Swapping nanobody side chains against a nuclear transport factor 2 family protein

The target was a nuclear transport factor 2 family protein from Rhodobacterales, with this sequence: MTHPLPAPIAGYIEEDNAGGDTARWFAEDAEVRDEGSTHEGREAIATWKRAAHAAYDYRSAVTGVEPGAAEGQLIVTCHVTGSFPGGEVMLRYRFTLDDGLIARLEIAP

The starting binder, a nanobody numbered sequentially along its chain, was: QVQLVESGGGLVQAGGSLRLSCAASGSKPGFYSAGWYRQAPGKQRELVAAIILYGVIKYADSVKGRFTLSRDNAKNTVYLQMNSLKPEDTAVYYCNVYRGGEYWGQGTQVTVSS

The two are predicted to dock like this:
Amino acid sequence: MTHPLPAPIAGYIEEDNAGGDTARWFAEDAEVRDEGSTHEGREAIATWKRAAHAAYDYRSAVTGVEPGAAEGQLIVTCHVTGSFPGGEVMLRYRFTLDDGLIARLEIAP
Amino acid sequence: QVQLVESGGGLVQAGGSLRLSCAASGSKPGFYSAGWYRQAPGKQRELVAAIILYGVIKYADSVKGRFTLSRDNAKNTVYLQMNSLKPEDTAVYYCNVYRGGEYWGQGTQVTVSS
Repeated sequence: MTHPLPAPIAGYIEEDNAGGDTARWFAEDAEVRDEGSTHEGREAIATWKRAAHAAYDYRSAVTGVEPGAAEGQLIVTCHVTGSFPGGEVMLRYRFTLDDGLIARLEIAP
Repeated sequence: QVQLVESGGGLVQAGGSLRLSCAASGSKPGFYSAGWYRQAPGKQRELVAAIILYGVIKYADSVKGRFTLSRDNAKNTVYLQMNSLKPEDTAVYYCNVYRGGEYWGQGTQVTVSS
């Protein structure tokens, strides 16, 4: 059984795959954490995403959606393909939503 | 475009260690994927280890716990620390970098004697 994909998460993924500005889907004080860094606020998140788009051609395809352990949390599993060694990876996007926006995104395998 | 300089290969006895380096040309540290493939005679080239999108690191199952990939962004250099080497690790090791395109090193021989 899959959870429906809330609008801000669907919007983030669509915009990310289109190479566009993803920051609008985040709360103003949102946080993104990947394996190397933490990015706080819409401006830092926009900068992080511009760097990723400049460095890679990639596309995320949703393969699963599950509730997370914390309140308001969803885990979205993506098959990511692109211009990097191995050409693919399965990633877990742990979203925390607040008031219809993404308050936190944690990315890990 | 991007020039890769590989170093650190050689001959080593089983159980030994080697550290491979791959320095990418370009003055700016940056967001890029880089890693190592290897190819033994008569075998297909296989991914050994890579740091990819979002800082995620992948390892081949055969090297997990023995090899460690790291990156020095200030030097645009990727390192592969290879510990507990086995004769089965004998291969030509190739650096592979994605940064506005795909680039390959010339390869460096690693030979592990029993």

No experiment stands behind the structures or binding outcomes described here; all are computed predictions.

Y54K probably left the binder holding the target far less tightly. Tyr54, in the binder's CDR2 loop, had packed against the target's Asp34, Trp48, Leu91 and Ile107, and made a hydrogen bond to Lys49 and a backbone one to Glu35. With lysine, no reliable complex emerged. A flexible, charged chain presumably made a poor substitute for a ring among largely hydrophobic neighbors.

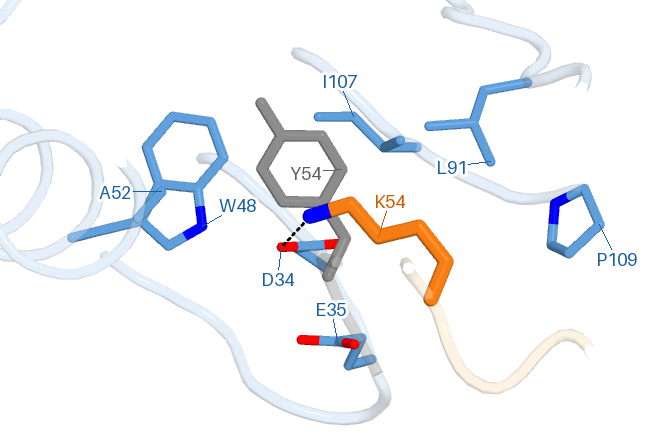
Y54K is shown near the target's Asp34, Trp48, Leu91 and Ile107, with the old side chain gray, the new one orange and target residues blue. Here and below, any dashes link polar atoms that lie close in one sampled model; the text counts only contacts that most of the models share.

Under Y54R, the predicted interface became much weaker, and again the binder found no convincing placement. Arginine has a flat end group that can stack, but it would bring positive charge toward the target's Lys49. The acidic Asp34 and Glu35 nearby apparently could not compensate.

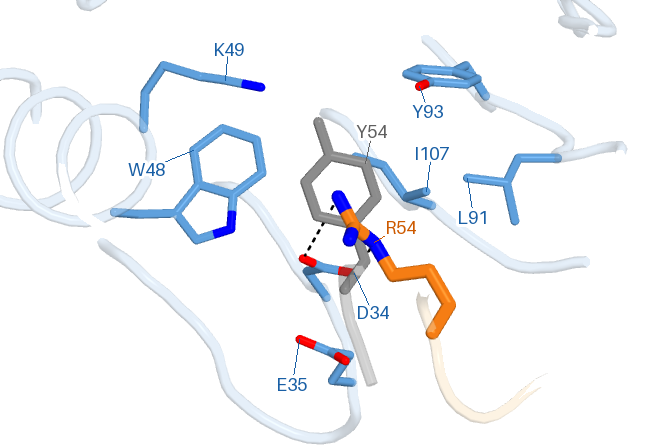
Y54R is shown with the target's Asp34, Glu35, Trp48 and Lys49.

With S33D, in CDR1, the binder was expected to bind less tightly. Serine had rested on the target's Phe84 and Pro85. Aspartate kept Pro85 but traded Phe84 for packing and a hydrogen bond with the target's Tyr56. Elsewhere, the binder's Tyr54 gained a hydrogen bond to the target's Tyr58, while its Tyr32 lost a backbone bond to Tyr56. The new bonds may not have repaid the cost of stripping water from a carboxylate.

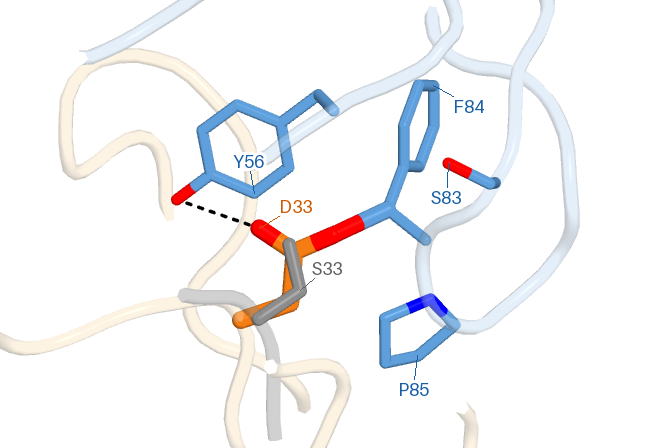
S33D is shown with the target's Tyr56, Phe84 and Pro85.

Next came V56F and K58R together, both in CDR2, and predicted affinity improved. Valine had reached only the target's Leu91 and Pro109; phenylalanine also covered Asp34, Glu35, Ile107 and Ala108. Arginine kept lysine's hydrogen bond to the backbone of the target's Glu88 but not its packing on Val89. The binder's Ser33 slipped off Pro85, and its Tyr54 lost its contacts with Asp34 and Glu35. The ring's broader coverage was a plausible source of the gain, although neither swap was tried alone. This variant became the working design.

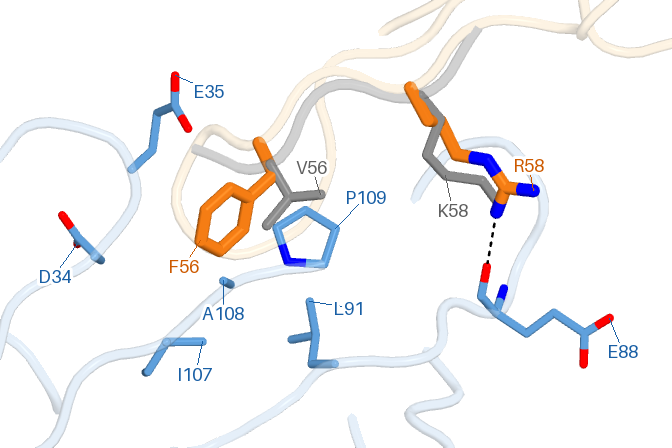
V56F and K58R are shown with the target's Asp34, Glu35, Glu88, Leu91, Ile107 and Pro109.

Once R99D was made, in CDR3, the modelled interaction was severely undermined. Neither arginine nor aspartate touched the target consistently, but the neighboring binder residue Tyr98 lost its packing on the target's Phe84 and Pro85. Reversing the charge may have acted indirectly, by unsettling the loop that presented that ring.

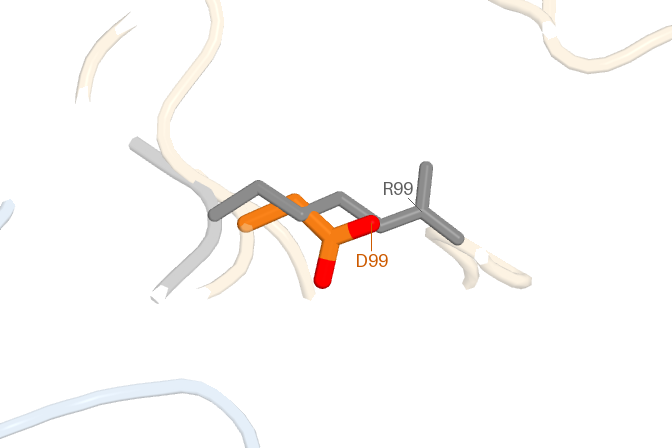
R99D is shown with no target residue close enough to be drawn.

When A34G was engineered into CDR1, the target was predicted to find the binder a looser partner. Alanine had just grazed the target's Pro85, and glycine made no lasting contact. The binder's Ile52 and Arg58 gained contacts with Pro85, but its Ser33 left Phe84 and its framework Tyr37 lost a hydrogen bond to the backbone of the target's Gly86. The methyl group may have helped set the local shape of the binder.

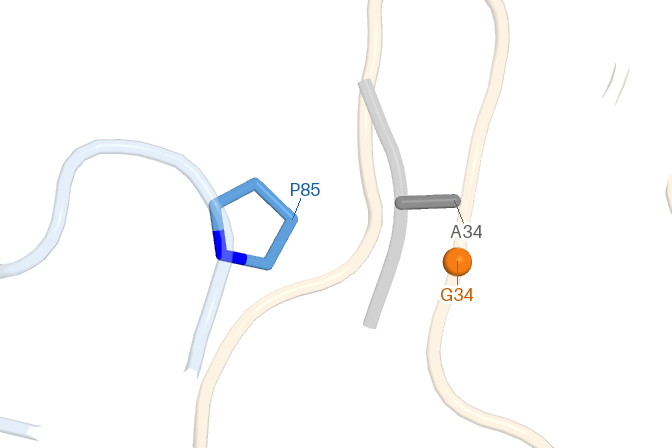
A34G is shown beside the target's Pro85.

F31I in CDR1 and I52Y in CDR2 probably left the binder holding the target far less tightly than the working design did. Phe31 had made no consistent contact in that design, whereas Ile52 lay against the target's Phe84 and Val89. The variant gave no dependable complex. Tyrosine may have fitted badly where isoleucine had sat, but the blame could not be divided between the swaps.

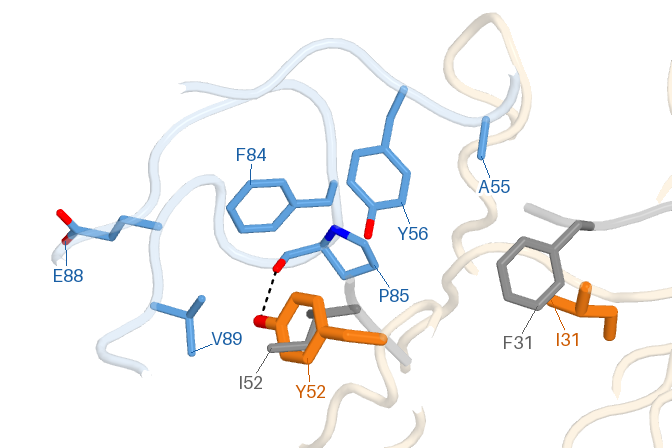
I52Y and F31I are shown with the target's Ala55, Tyr56, Phe84 and Val89.

Under F31I paired with N96R in CDR3, the computed interface became much weaker. Position 31 stayed clear of the target, and arginine, like asparagine, merely brushed its Pro85. The binder's Ile52 gained Pro85 and its Tyr54 recovered Asp34 and the backbone bond to Glu35. Against that, the binder's Ser33 lost Phe84, Tyr37 lost its bond to Gly86, and Phe56 lost Asp34. The pattern suggested a shifted fit, attributable to neither swap individually.

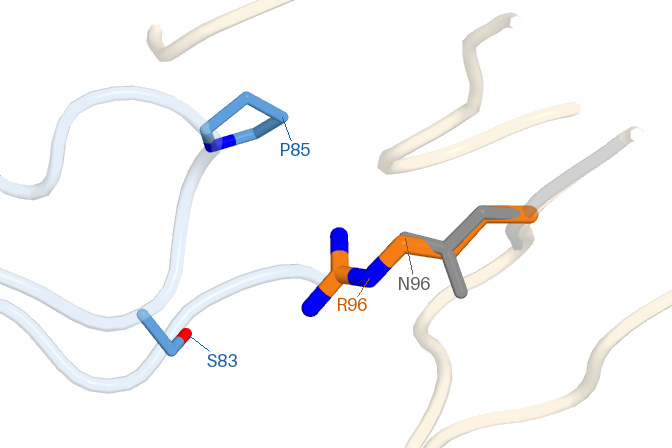
N96R is shown near the target's Ser83 and Pro85, with the old binder laid onto the new pose.

With F31K and R58Y, the binder was expected to bind less tightly. Neither new side chain engaged the target consistently. Arginine's hydrogen bond to the backbone of the target's Glu88 disappeared, and the binder's Phe56 came away from Asp34. Which swap or which loss mattered remained unclear.

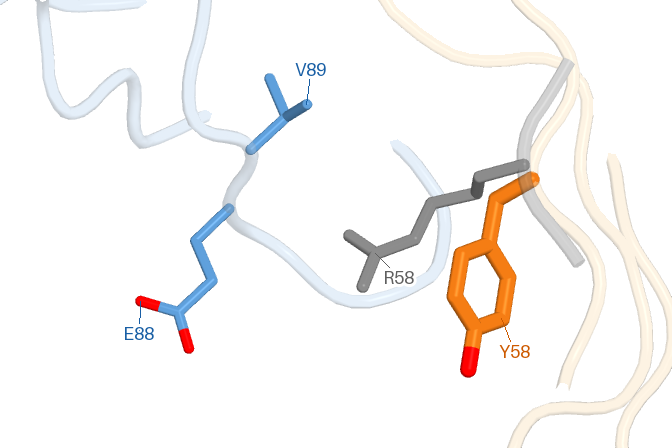
R58Y is shown near the target's Glu88 and Val89.

Next came R58I alone, and predicted affinity improved. This swap also gave up the hydrogen bond to the target's Glu88, and isoleucine made no lasting contact in its place. That bond was evidently dispensable, so its loss was unlikely to explain the previous variant by itself. The contacts did not account for the gain, though a beta-branched residue may have steadied the binder's strand. Ile58 was carried into the working design.

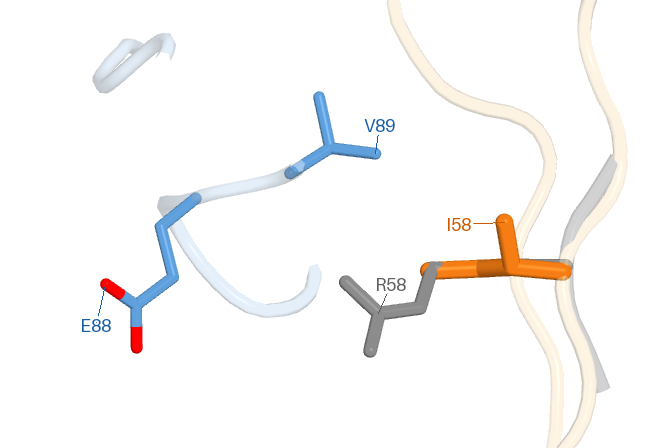
R58I is shown near the target's Glu88 and Val89.

Once L53I was made, in CDR2, the modelled interaction was strengthened. Leucine had touched the target's Tyr56, Tyr58, Val80, Phe84 and Leu91, while isoleucine kept only the aromatic partners. Since the two side chains are isomers, the benefit presumably came from shape, perhaps a more comfortable seat against the rings. Ile53 joined the working design.

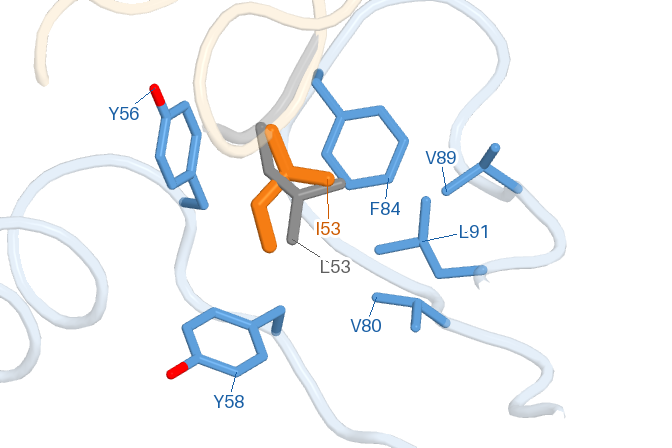
L53I is shown with the target's Tyr56, Tyr58, Val80, Phe84 and Leu91.

When I52L was introduced next door, the target was predicted to find the binder a much looser partner. Leucine still met the target's Phe84 and Val89, but the binder's framework Leu47 lost Pro85 and its Tyr54 lost Asp34. Isoleucine's branch near the backbone may have kept CDR2 in register, a role that neither leucine nor the earlier tyrosine could copy.

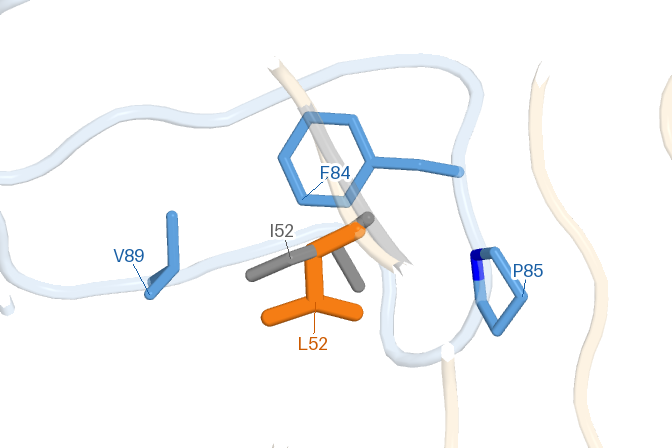
I52L is shown with the target's Phe84, Pro85 and Val89.

Y54K, now tried on the updated working design, probably left the binder holding the target far less tightly. Tyrosine had retained its packing partners from the starting complex and its bond to the target's Lys49, with a backbone bond now to the target's Tyr56. Lysine again yielded no reliable complex, so the surrounding changes had apparently not made the ring expendable.

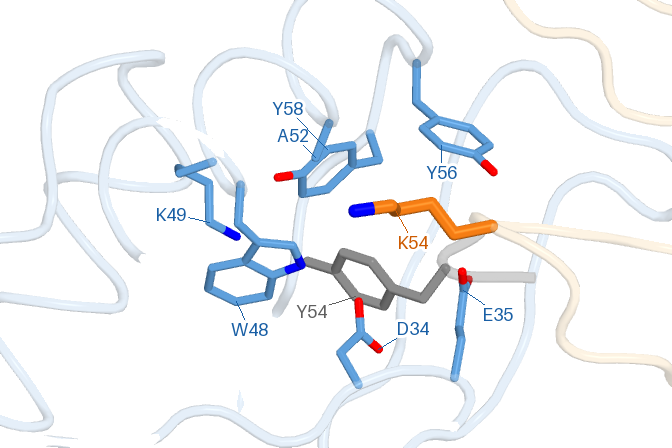
Y54K is shown with the target's Asp34, Trp48, Lys49 and Tyr56.

Under F56P, the predicted interface became much weaker. Phenylalanine had spanned the target's Asp34, Glu35, Leu91 and the stretch from Ile107 to Pro109; with proline, no trustworthy arrangement was found. Valine had supported a complex here, so smaller size was probably not the whole reason. Proline also restricts the backbone and removes its amide hydrogen, which could have distorted CDR2.

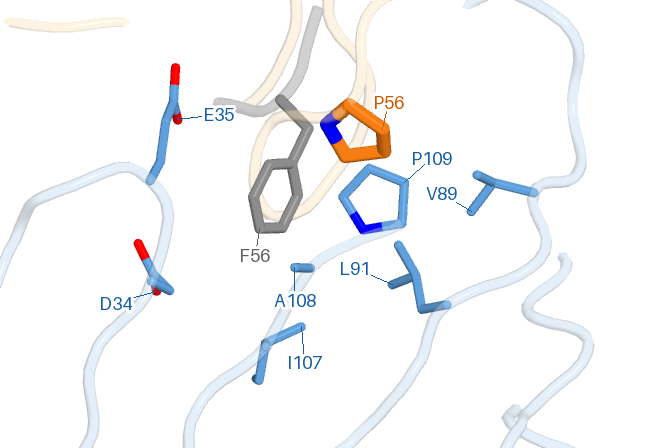
F56P is shown with the target's Asp34, Glu35, Leu91, Ile107 and Pro109.

With A34I, the binder was expected to bind far less tightly. Isoleucine only grazed the target's Pro85, as alanine had, and the contacts offered no explanation. The branched side chain may have been hard to accommodate within the binder itself.

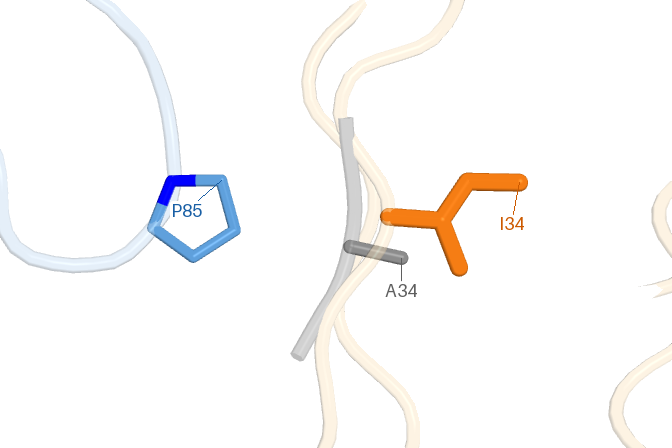
A34I is shown beside the target's Pro85.

Next came Y54N, and predicted affinity worsened sharply. Asparagine kept the contact with the target's Asp34 and the backbone bond to its Tyr56, but lost Trp48, Leu91, Ile107 and the bond to Lys49. The binder's Phe56 also left Asp34. Because a neutral replacement suffered as the charged ones had, the common cause was likely the missing tyrosine ring and hydroxyl.

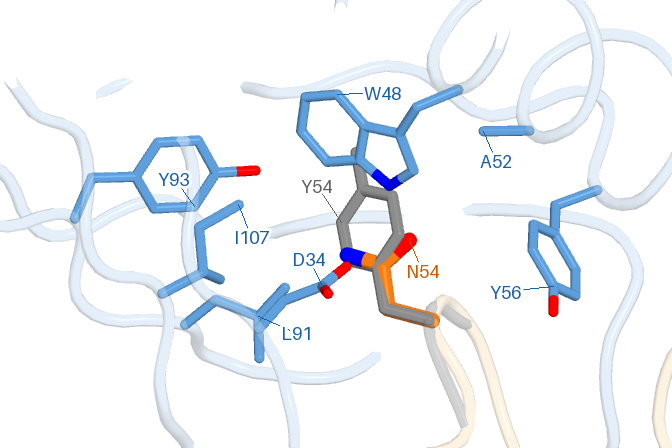
Y54N is shown with the target's Asp34, Trp48, Tyr56, Leu91 and Ile107.

Once Y98F was made, in CDR3, the modelled interaction was preserved at about the level of the working design. Phenylalanine lay against the target's Ser83, Phe84 and Pro85 just as tyrosine had, suggesting that the ring did the work and the hydroxyl added little. The working design kept Tyr98.

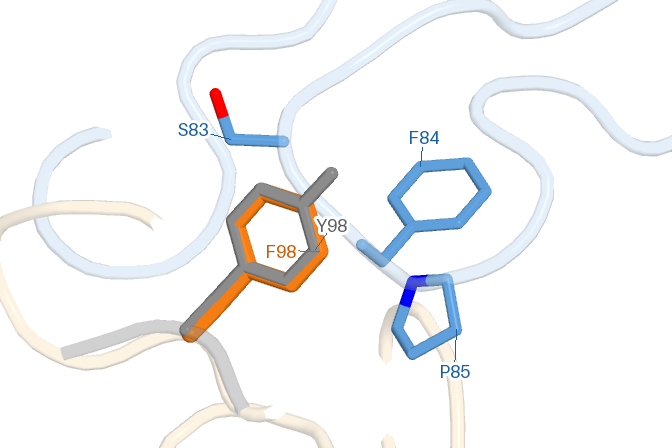
Y98F is shown with the target's Ser83, Phe84 and Pro85.

When A34F was engineered into the binder, the target was predicted to find it a looser partner. Even this large ring only skimmed the target's Pro85. Glycine, isoleucine and phenylalanine had all fallen short of alanine, but the penalty did not track size, since phenylalanine cost less than isoleucine. The contacts left that difference unexplained.

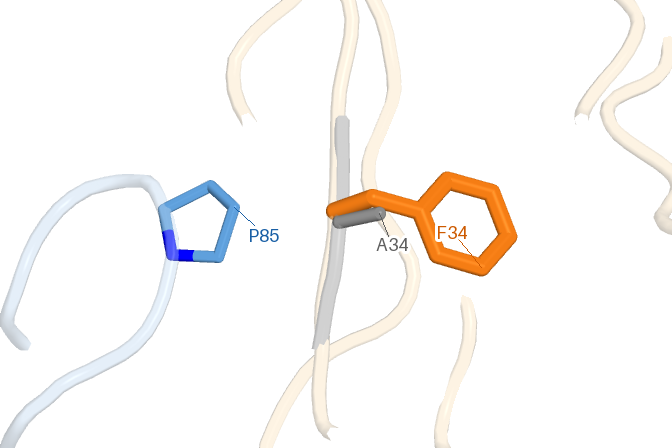
A34F is shown beside the target's Pro85.

The best design overall carried L53I, V56F and K58I, the last reached by way of arginine. It formed a confidently modelled complex and was predicted to bind far better than the starting nanobody. Its sequence was: QVQLVESGGGLVQAGGSLRLSCAASGSKPGFYSAGWYRQAPGKQRELVAAIIIYGFIIYADSVKGRFTLSRDNAKNTVYLQMNSLKPEDTAVYYCNVYRGGEYWGQGTQVTVSS

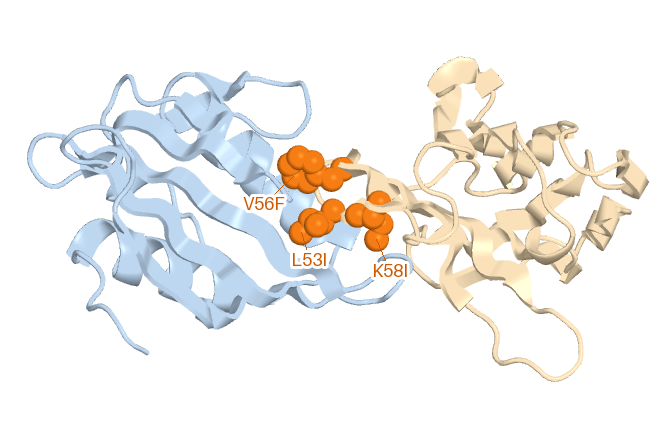
The whole final complex is shown with the target pale blue, the binder pale orange and the side chains that differ from the start as orange spheres.

For this target, the predictions favored an interface carried by aromatic and branched hydrophobic side chains in CDR2. They called for tyrosine at binder position 54, against the target's Trp48, Leu91 and Ile107 and bonded to Lys49, and supported phenylalanine at 56, reaching from Asp34 to Pro109. Isoleucine was preferred to leucine both at 52, on the target's Phe84 and Val89, and at 53, among its Tyr56, Tyr58 and Phe84. Isoleucine also served at 58 without lasting contact. The target's loop from Ser83 to Gly86 was met by the binder's Ser33, Leu47 and Ala50, a hydrogen bond from Tyr37, and a tyrosine or phenylalanine ring at 98.

The predictions argued against charged or small polar residues at binder position 54, proline at 56, aspartate at 33 or 99, and replacing Ala34. Every variant that changed the binder's Phe31 also fared worse, though always alongside another swap. Overall, well-fitted nonpolar side chains appeared to count for more than added hydrogen bonds.